A surface of glycine-rich loops and charged side chains poses an awkward problem for an antibody. Glycine offers little besides backbone, and polar groups give up their water at a cost that new interactions must repay. The target here, a DUF2188 domain-containing protein, presented such a surface.

Target sequence: MRKKNQHVTPALGGGWQVKGAGNAKATKVTKTQAEAINIAKSIAKNQKSELFIHNEGGRIRERNSYGNDSYPPKG

Starting antibody Fv: VH: EVQLVESGGGLVQPGGSLRLSCATSGFTFSDFAYSWVRQPPGKALEWLGFIQSGGKYGTTEYSASVKGRFSISRDNSQSILYLQMNTLRAEDSATYYCARVKGDEVPYVYWGQGTSVTVSS VL: DIVMTQSPSSLAVSAGEKVTMSCKSSQSLEGDNGSDYALAWYQQKPGQSPKLLIYWGSDRASGVPDRFTGSGSGTDFTLTINGVQAEDLAVYYCKQYLIYVTFGGGTKLELK

Predicted structure:
Amino acid sequence: MRKKNQHVTPALGGGWQVKGAGNAKATKVTKTQAEAINIAKSIAKNQKSELFIHNEGGRIRERNSYGNDSYPPKG
Amino acid sequence: EVQLVESGGGLVQPGGSLRLSCATSGFTFSDFAYSWVRQPPGKALEWLGFIQSGGKYGTTEYSASVKGRFSISRDNSQSILYLQMNTLRAEDSATYYCARVKGDEVPYVYWGQGTSVTVSS
Amino acid sequence: DIVMTQSPSSLAVSAGEKVTMSCKSSQSLEGDNGSDYALAWYQQKPGQSPKLLIYWGSDRASGVPDRFTGSGSGTDFTLTINGVQAEDLAVYYCKQYLIYVTFGGGTKLELK
Repeated sequence: MRKKNQHVTPALGGGWQVKGAGNAKATKVTKTQAEAINIAKSIAKNQKSELFIHNEGGRIRERNSYGNDSYPPKG
Repeated sequence: EVQLVESGGGLVQPGGSLRLSCATSGFTFSDFAYSWVRQPPGKALEWLGFIQSGGKYGTTEYSASVKGRFSISRDNSQSILYLQMNTLRAEDSATYYCARVKGDEVPYVYWGQGTSVTVSS
Repeated sequence: DIVMTQSPSSLAVSAGEKVTMSCKSSQSLEGDNGSDYALAWYQQKPGQSPKLLIYWGSDRASGVPDRFTGSGSGTDFTLTINGVQAEDLAVYYCKQYLIYVTFGGGTKLELK
């Protein structure tokens, strides 16, 4: 399976979403950011990819690497 | 305290364009995402699109019904959200609402009062 | 696309009676676990913007009276008003927010 970086962002209709980079649809929508982070972390660890956590307004506030991190995040 | 106020509605002919504004106050505009939702007279609510904060222009999503005709933008310095509507059709006649979106906030708890758009010849 | 079907389209009851109304989705609205569903209920009184009542299937929004209860799971959801009051005259909409956002067609509550 191809690695996909995971994003935790505010969901369109409320709550938080877990979404693989480039995917149109969310993998999961959760009530809390913590729940979304846990799901996304599990996926990123399994795929050895990166996790990007976005703030309430959708800007990246945190990046966690679970694989080979050879690149800084782009802003 | 938290306020969202839509404006810019009116009567417009088919094929025309209109720009709606959503002026906000009582919170830090740039920390939030926003949705536009409409309601044709006597009909159900319809989600139109969404804009996040991010990069120079933010990331947007649109429903299939308006994609390519409508665009959402934001002016963080003035705390105003915009909906540009082009190639208007009769079925676009509705009351248009803006809603503030925050991941940990209850979904769509803060709405404006709406602005009416009528597309008619 | 997730289709939301509300029933009945309208109903009339006397004040003090119990009202139930249904919202069904074309696919499960289960989010992360079996108890949090990406479903909300809105009340819209004549001439007003929608007001949030219930979110995540069963959580009551701040200031919403205890007589309003959301329940259900999977694809079948119910809004219950236990002891309807005159100010409850409205159209009630359900909304899914699992995949994009879709509203139901509404249930109009009339008082006898």

Residues are numbered sequentially along each chain. All structures and effects on binding described here came from a structure prediction model, not from experiments.

## Step 1: Heavy-chain 104 and light-chain 97

Heavy-chain Asp104Lys in CDR-H3 and light-chain Tyr97Ala in CDR-L3 lowered predicted affinity. One reversed a charge and the other removed an aromatic ring. Neither this variant nor the starting design could be placed reliably on the target, so contacts offered no explanation.

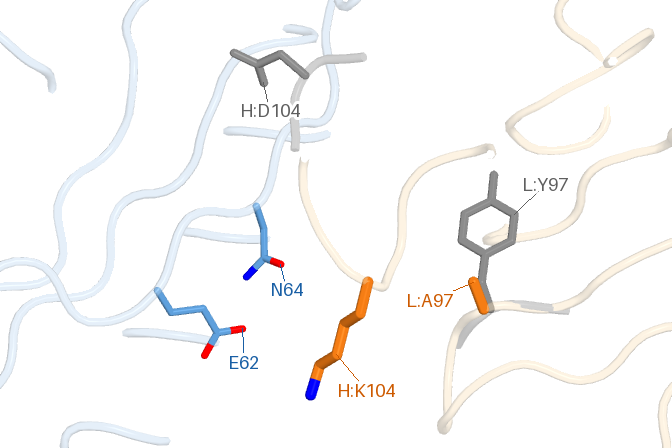
Heavy-chain Asp104Lys and light-chain Tyr97Ala with target Glu62 and Asn64, the old binder laid onto the new pose; old side chains are gray, new ones orange and target residues blue. These views use one predicted model apiece and draw its polar contacts as dashes; the text goes by what most predictions agree on, which may be fewer bonds.

## Step 2: Heavy-chain 103 and light-chain 98

With heavy-chain Gly103Leu and light-chain Leu98Tyr, the design ranked lower than the start. Both added bulk to a third CDR, and losing glycine also restricted the backbone. The pose remained uncertain, and neither mutation could be singled out.

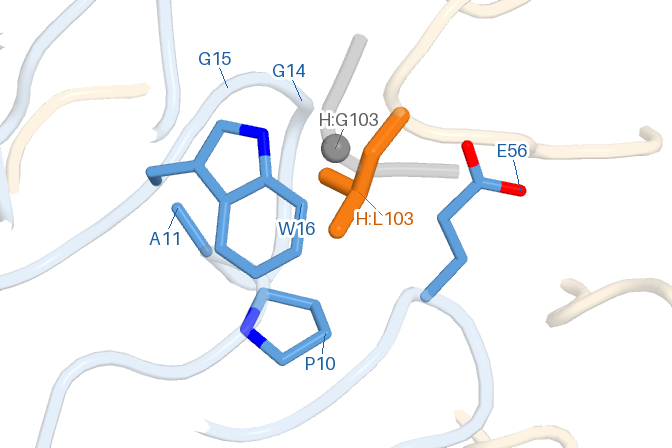
Heavy-chain Gly103Leu with target Pro10, Ala11, Gly14, Gly15, Trp16 and Glu56.

## Step 3: Heavy-chain 52 and light-chain 31

Heavy-chain Gln52Ala and light-chain Gly31Trp had a negative predicted effect. CDR-H2 lost a polar amide while CDR-L1 gained a large indole, but no dependable complex emerged to show which mattered.

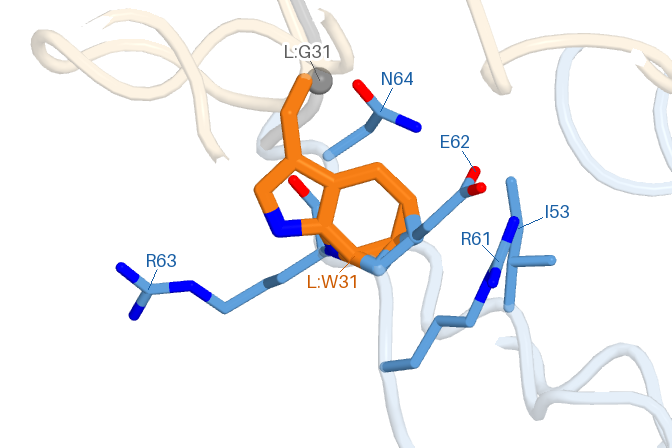
Light-chain Gly31Trp with target Ile53 and Arg61 to Asn64, the old binder laid onto the new pose.

## Step 4: Heavy-chain 102 and light-chain 100

The variant carrying heavy-chain Lys102Glu and light-chain Tyr100Leu scored below the start. It turned a positive charge in CDR-H3 negative and made a CDR-L3 aromatic residue aliphatic. Its position on the target was again unresolved.

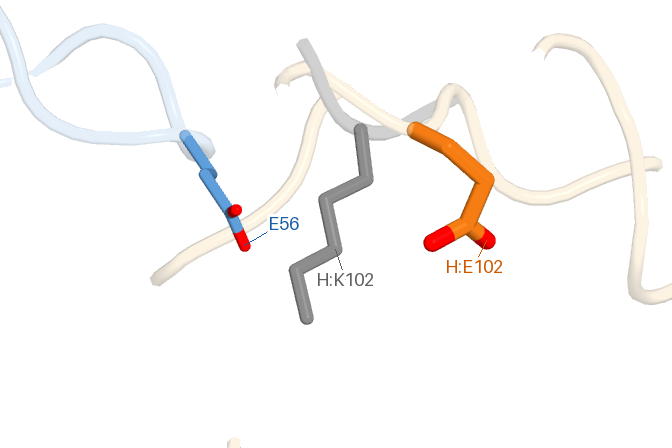
Heavy-chain Lys102Glu with target Glu56.

## Step 5: Heavy-chain 31 and light-chain 95

Heavy-chain Asp31Gln and light-chain Lys95Glu made the antibody less likely to bind, by the model. Neutralizing an acid in CDR-H1 and reversing a charge at the base of CDR-L3 left no trustworthy contacts to interpret.

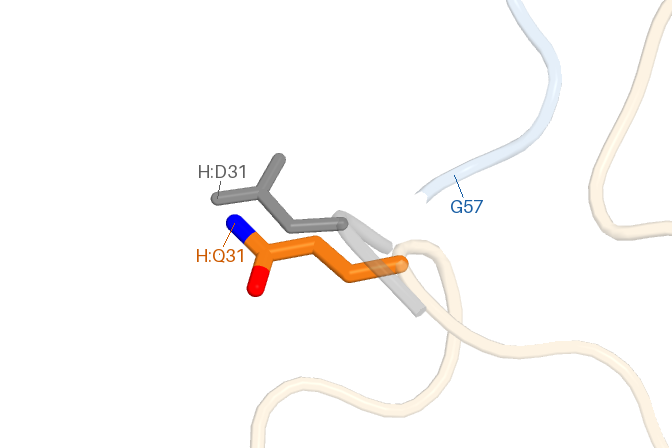
Heavy-chain Asp31Gln with target Gly57.

## Step 6: Light-chain 32 and 97

Predicted affinity fell with light-chain Asp32Thr and Tyr97Lys. The pair made CDR-L1 and CDR-L3 more positive without settling the pose, and the starting sequence remained the best design so far.

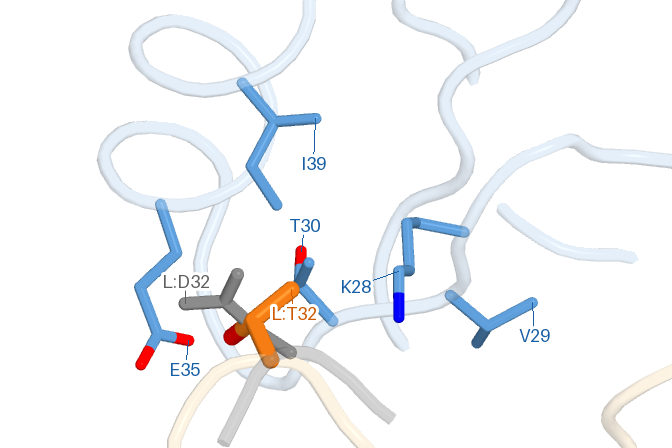
Light-chain Asp32Thr with target Lys28, Val29, Thr30, Glu35 and Ile39.

## Step 7: Light-chain 30 and 98

Light-chain Glu30Leu and Leu98Tyr raised predicted affinity sharply, and both were carried forward. The complex now had a defined pose, in which light-chain Tyr98 rested against Val29 on a target strand. An aromatic ring is a plausible cover for such a small hydrophobic side chain.

Light-chain Leu30 made no lasting contact, so any benefit from removing the acid was probably indirect. Tyr98 had also appeared in step 2 with a different partner, and neither step isolated its contribution.

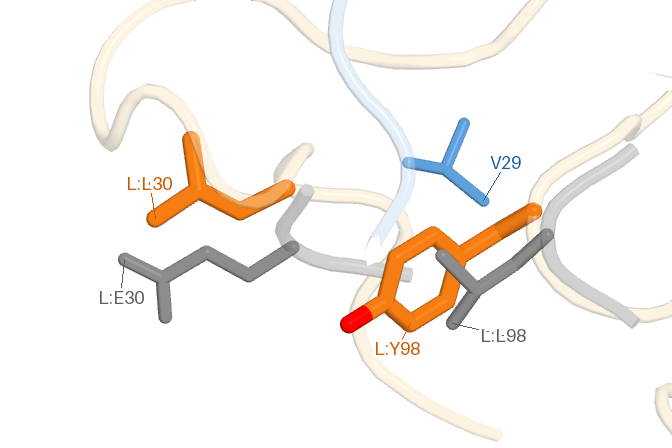
Light-chain Leu98Tyr and Glu30Leu with target Val29.

## Step 8: Heavy-chain 33 and light-chain 100

Heavy-chain Ala33Asn and light-chain Tyr100Asp ranked higher and joined the best design so far. In CDR-H1, alanine had only grazed target Glu56 and Gly57, whereas the asparagine amide hydrogen-bonded to the Glu56 backbone. Nearby, hydrogen bonds from heavy-chain Asp31 and Ser53 to target Gly57 gave way to a backbone bond from heavy-chain Gly54.

Light-chain Tyr100 had lain against target Leu12 and Lys25, while aspartate merely brushed Leu12. Better polar pairing may have outweighed the lost packing, although the mutations were not tested separately.

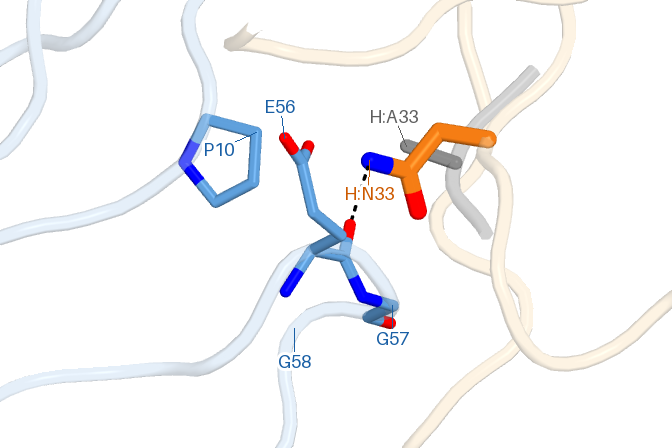
Heavy-chain Ala33Asn with target Pro10, Glu56, Gly57 and Gly58.

## Step 9: Heavy-chain 53 and light-chain 98

Heavy-chain Ser53Gly and light-chain Tyr98Trp scored far below the best design so far. Glycine, like serine, only skimmed target Gly57, and tryptophan still covered target Val29. Elsewhere, light-chain Asp32 gained a salt bridge with target Lys28, but heavy-chain Asp104 stopped leaning on target Trp16. A looser CDR-H2 or the bulkier ring might have disturbed the fit, though the contacts hardly explained so large a drop.

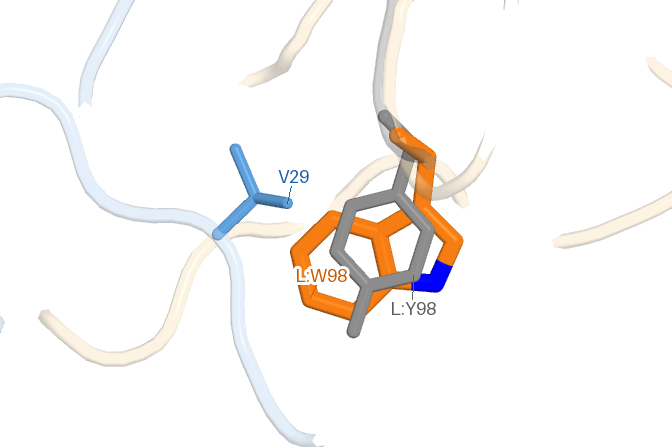
Light-chain Tyr98Trp with target Val29.

## Step 10: Heavy-chain 108 and light-chain 32

The predicted effect of heavy-chain Tyr108Val and light-chain Asp32Glu was strongly negative. In CDR-H3, Tyr108 had hydrogen-bonded to the backbone of target Leu12 and lain against Gly13. Valine, short and without a hydroxyl, kept only a faint touch on Gly13.

Light-chain Asp32 had sat against target Lys28 and bonded to the Val29 backbone through both its own backbone and its side chain. Glutamate reached further, to Thr30 and Ile39, but lost the side-chain bond. Each mutation thus removed a hydrogen bond to target backbone, and either could have been responsible.

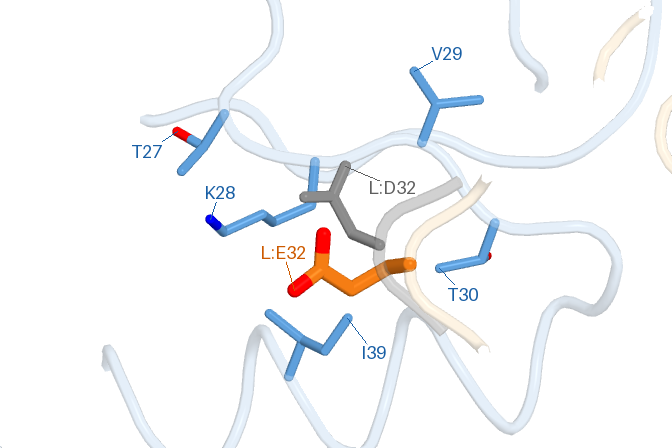
Light-chain Asp32Glu with target Thr27 to Thr30 and Ile39.

## Step 11: Light-chain 31

Light-chain Gly31Ala alone made the antibody more likely to bind, by the model, and was kept. Glycine had lightly touched target Val29, and alanine extended that touch to Thr30. So little new contact suggests that the methyl group may instead have steadied CDR-L1 beside the target strand. The far larger tryptophan had brought no gain in step 3, albeit alongside another mutation.

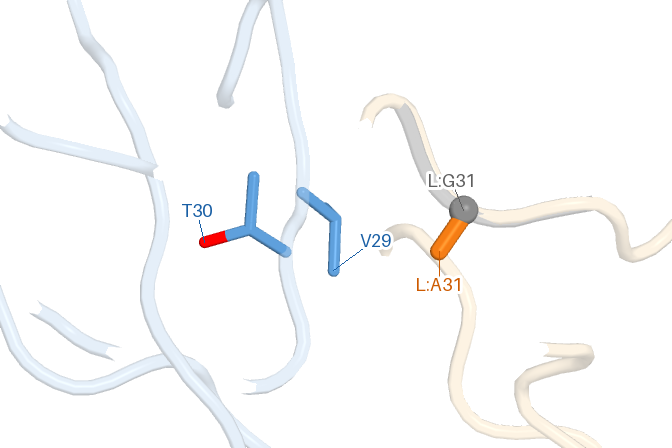
Light-chain Gly31Ala with target Val29 and Thr30.

## Step 12: Heavy-chain 50 and light-chain 97

Heavy-chain Phe50Tyr and light-chain Tyr97His left predicted affinity essentially unchanged and were not adopted. In CDR-H2, phenylalanine had contacted target Ala11 and Leu12, while tyrosine retained only Leu12. Histidine preserved the old ring's contact with target Gly13 and added a hydrogen bond to its backbone, but light-chain Trp56 lost touch with target Thr30. Gains and losses may have cancelled.

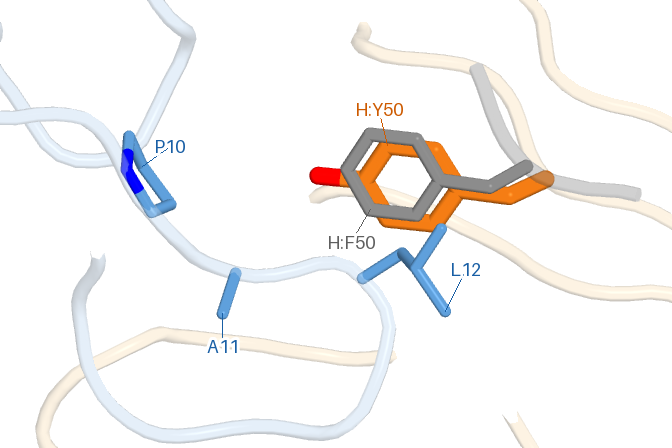
Heavy-chain Phe50Tyr with target Pro10, Ala11 and Leu12.

## Step 13: Light-chain 32

With light-chain Asp32Trp, predicted affinity fell steeply. Tryptophan kept the contact with target Lys28 and the backbone pairing with Val29, and it reached Ile39. Like glutamate, however, it lacked aspartate's side-chain bond to the Val29 backbone. This single mutation suggested that a short, well-placed acceptor was worth more here than added surface.

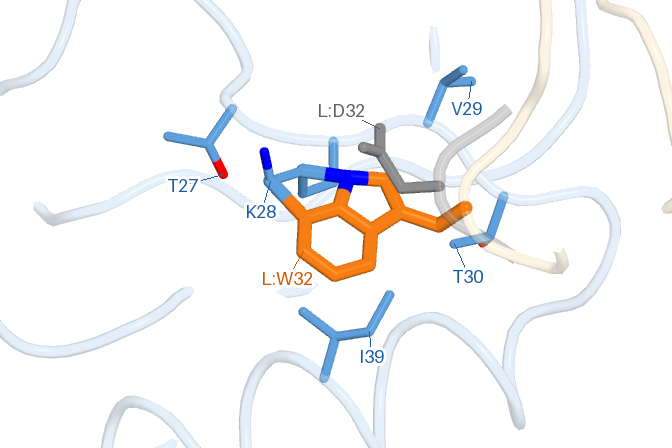
Light-chain Asp32Trp with target Thr27 to Thr30 and Ile39.

## Step 14: Heavy-chain 102 and light-chain 59

Heavy-chain Lys102Ser and light-chain Asp59Asn scored above the best design so far and replaced it. Lysine had simply lain against target Glu56, whereas the serine hydroxyl hydrogen-bonded to it. Heavy-chain Asn33 also settled against target Gly57, and heavy-chain Ser53 regained its bond to that residue's backbone.

In CDR-L2, asparagine gave up aspartate's salt bridge with target Lys31, and light-chain Trp56 lost contact with target Thr30. Exposed salt bridges often contribute little, so the closer fit around Glu56 may have prevailed, though the two mutations' effects could not be separated.

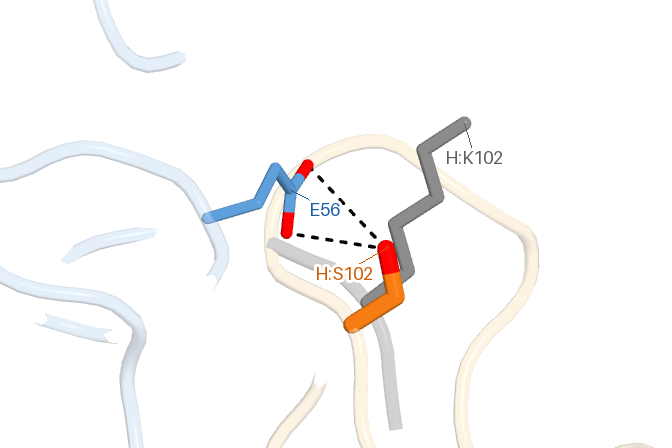
Heavy-chain Lys102Ser with target Glu56.

## Step 15: Heavy-chain 103 and light-chain 97

Heavy-chain Gly103Leu and light-chain Tyr97Leu ranked far lower and were discarded. The backbone of Gly103 had hydrogen-bonded to the backbone of target Gly15 and to Glu56; leucine only pressed against Glu56. The bonds made by heavy-chain Ser102 and Ser53 also vanished, as did the contact between heavy-chain Asn33 and target Gly57.

Light-chain Leu97 reached target Gly13 but not Gly14, which tyrosine had also covered. New contacts from heavy-chain Glu105 to target Lys31 and light-chain Trp56 to target Thr30 did not compensate. Crowding at heavy-chain 103 would also fit step 2, but this mutation was never tried alone.

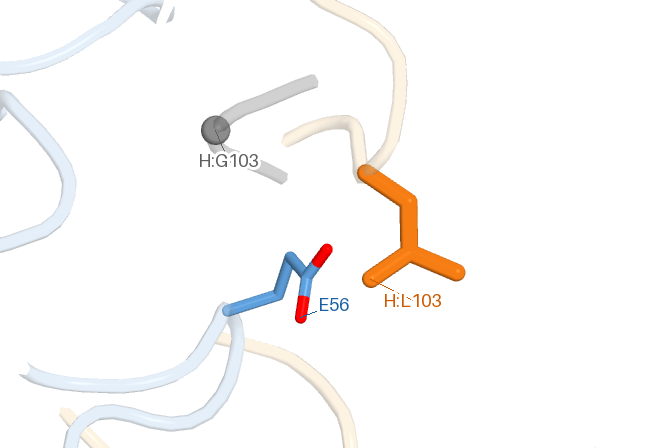
Heavy-chain Gly103Leu with target Glu56, the old binder laid onto the new pose.

## What the target wants from a binder

The best design overall came from step 14. It ranked far above the start and had a confidently predicted interface. It carried heavy-chain Ala33Asn and Lys102Ser, with light-chain Glu30Leu, Gly31Ala, Asp59Asn, Leu98Tyr and Tyr100Asp.

Final antibody Fv: VH: EVQLVESGGGLVQPGGSLRLSCATSGFTFSDFNYSWVRQPPGKALEWLGFIQSGGKYGTTEYSASVKGRFSISRDNSQSILYLQMNTLRAEDSATYYCARVSGDEVPYVYWGQGTSVTVSS VL: DIVMTQSPSSLAVSAGEKVTMSCKSSQSLLADNGSDYALAWYQQKPGQSPKLLIYWGSNRASGVPDRFTGSGSGTDFTLTINGVQAEDLAVYYCKQYYIDVTFGGGTKLELK

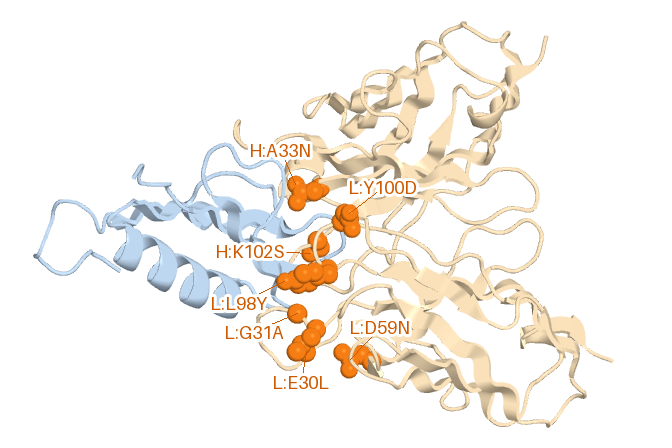
The final complex, with the target pale blue, the binder pale orange and side chains that differ from the start as orange spheres.

The predictions favored small residues that could hydrogen-bond at close range. Around target Glu56 and Gly57, these were heavy-chain Asn33, Ser53, Gly54, Ser102 and Gly103, with heavy-chain Asp104 engaging target Trp16.

The target loop from Leu12 to Gly15 suited aromatic cover. Heavy-chain Trp47 and Phe50 met Leu12, heavy-chain Tyr108 bonded to its backbone, and light-chain Tyr97 and Trp56 lay over the glycines. Along the target strand at Val29, the model preferred light-chain Ala31, Asp32 and Tyr98, while light-chain Asp36 and Asn33 paired with target Lys31 and Glu35, respectively.

The clearest thing to avoid was bulk at light-chain 32. Paired mutations also cautioned against filling heavy-chain 103, shortening heavy-chain 108 or enlarging light-chain 98. Overall, the predictions favored preserving hydrogen bonds to the target's backbone over adding contact area or a salt bridge.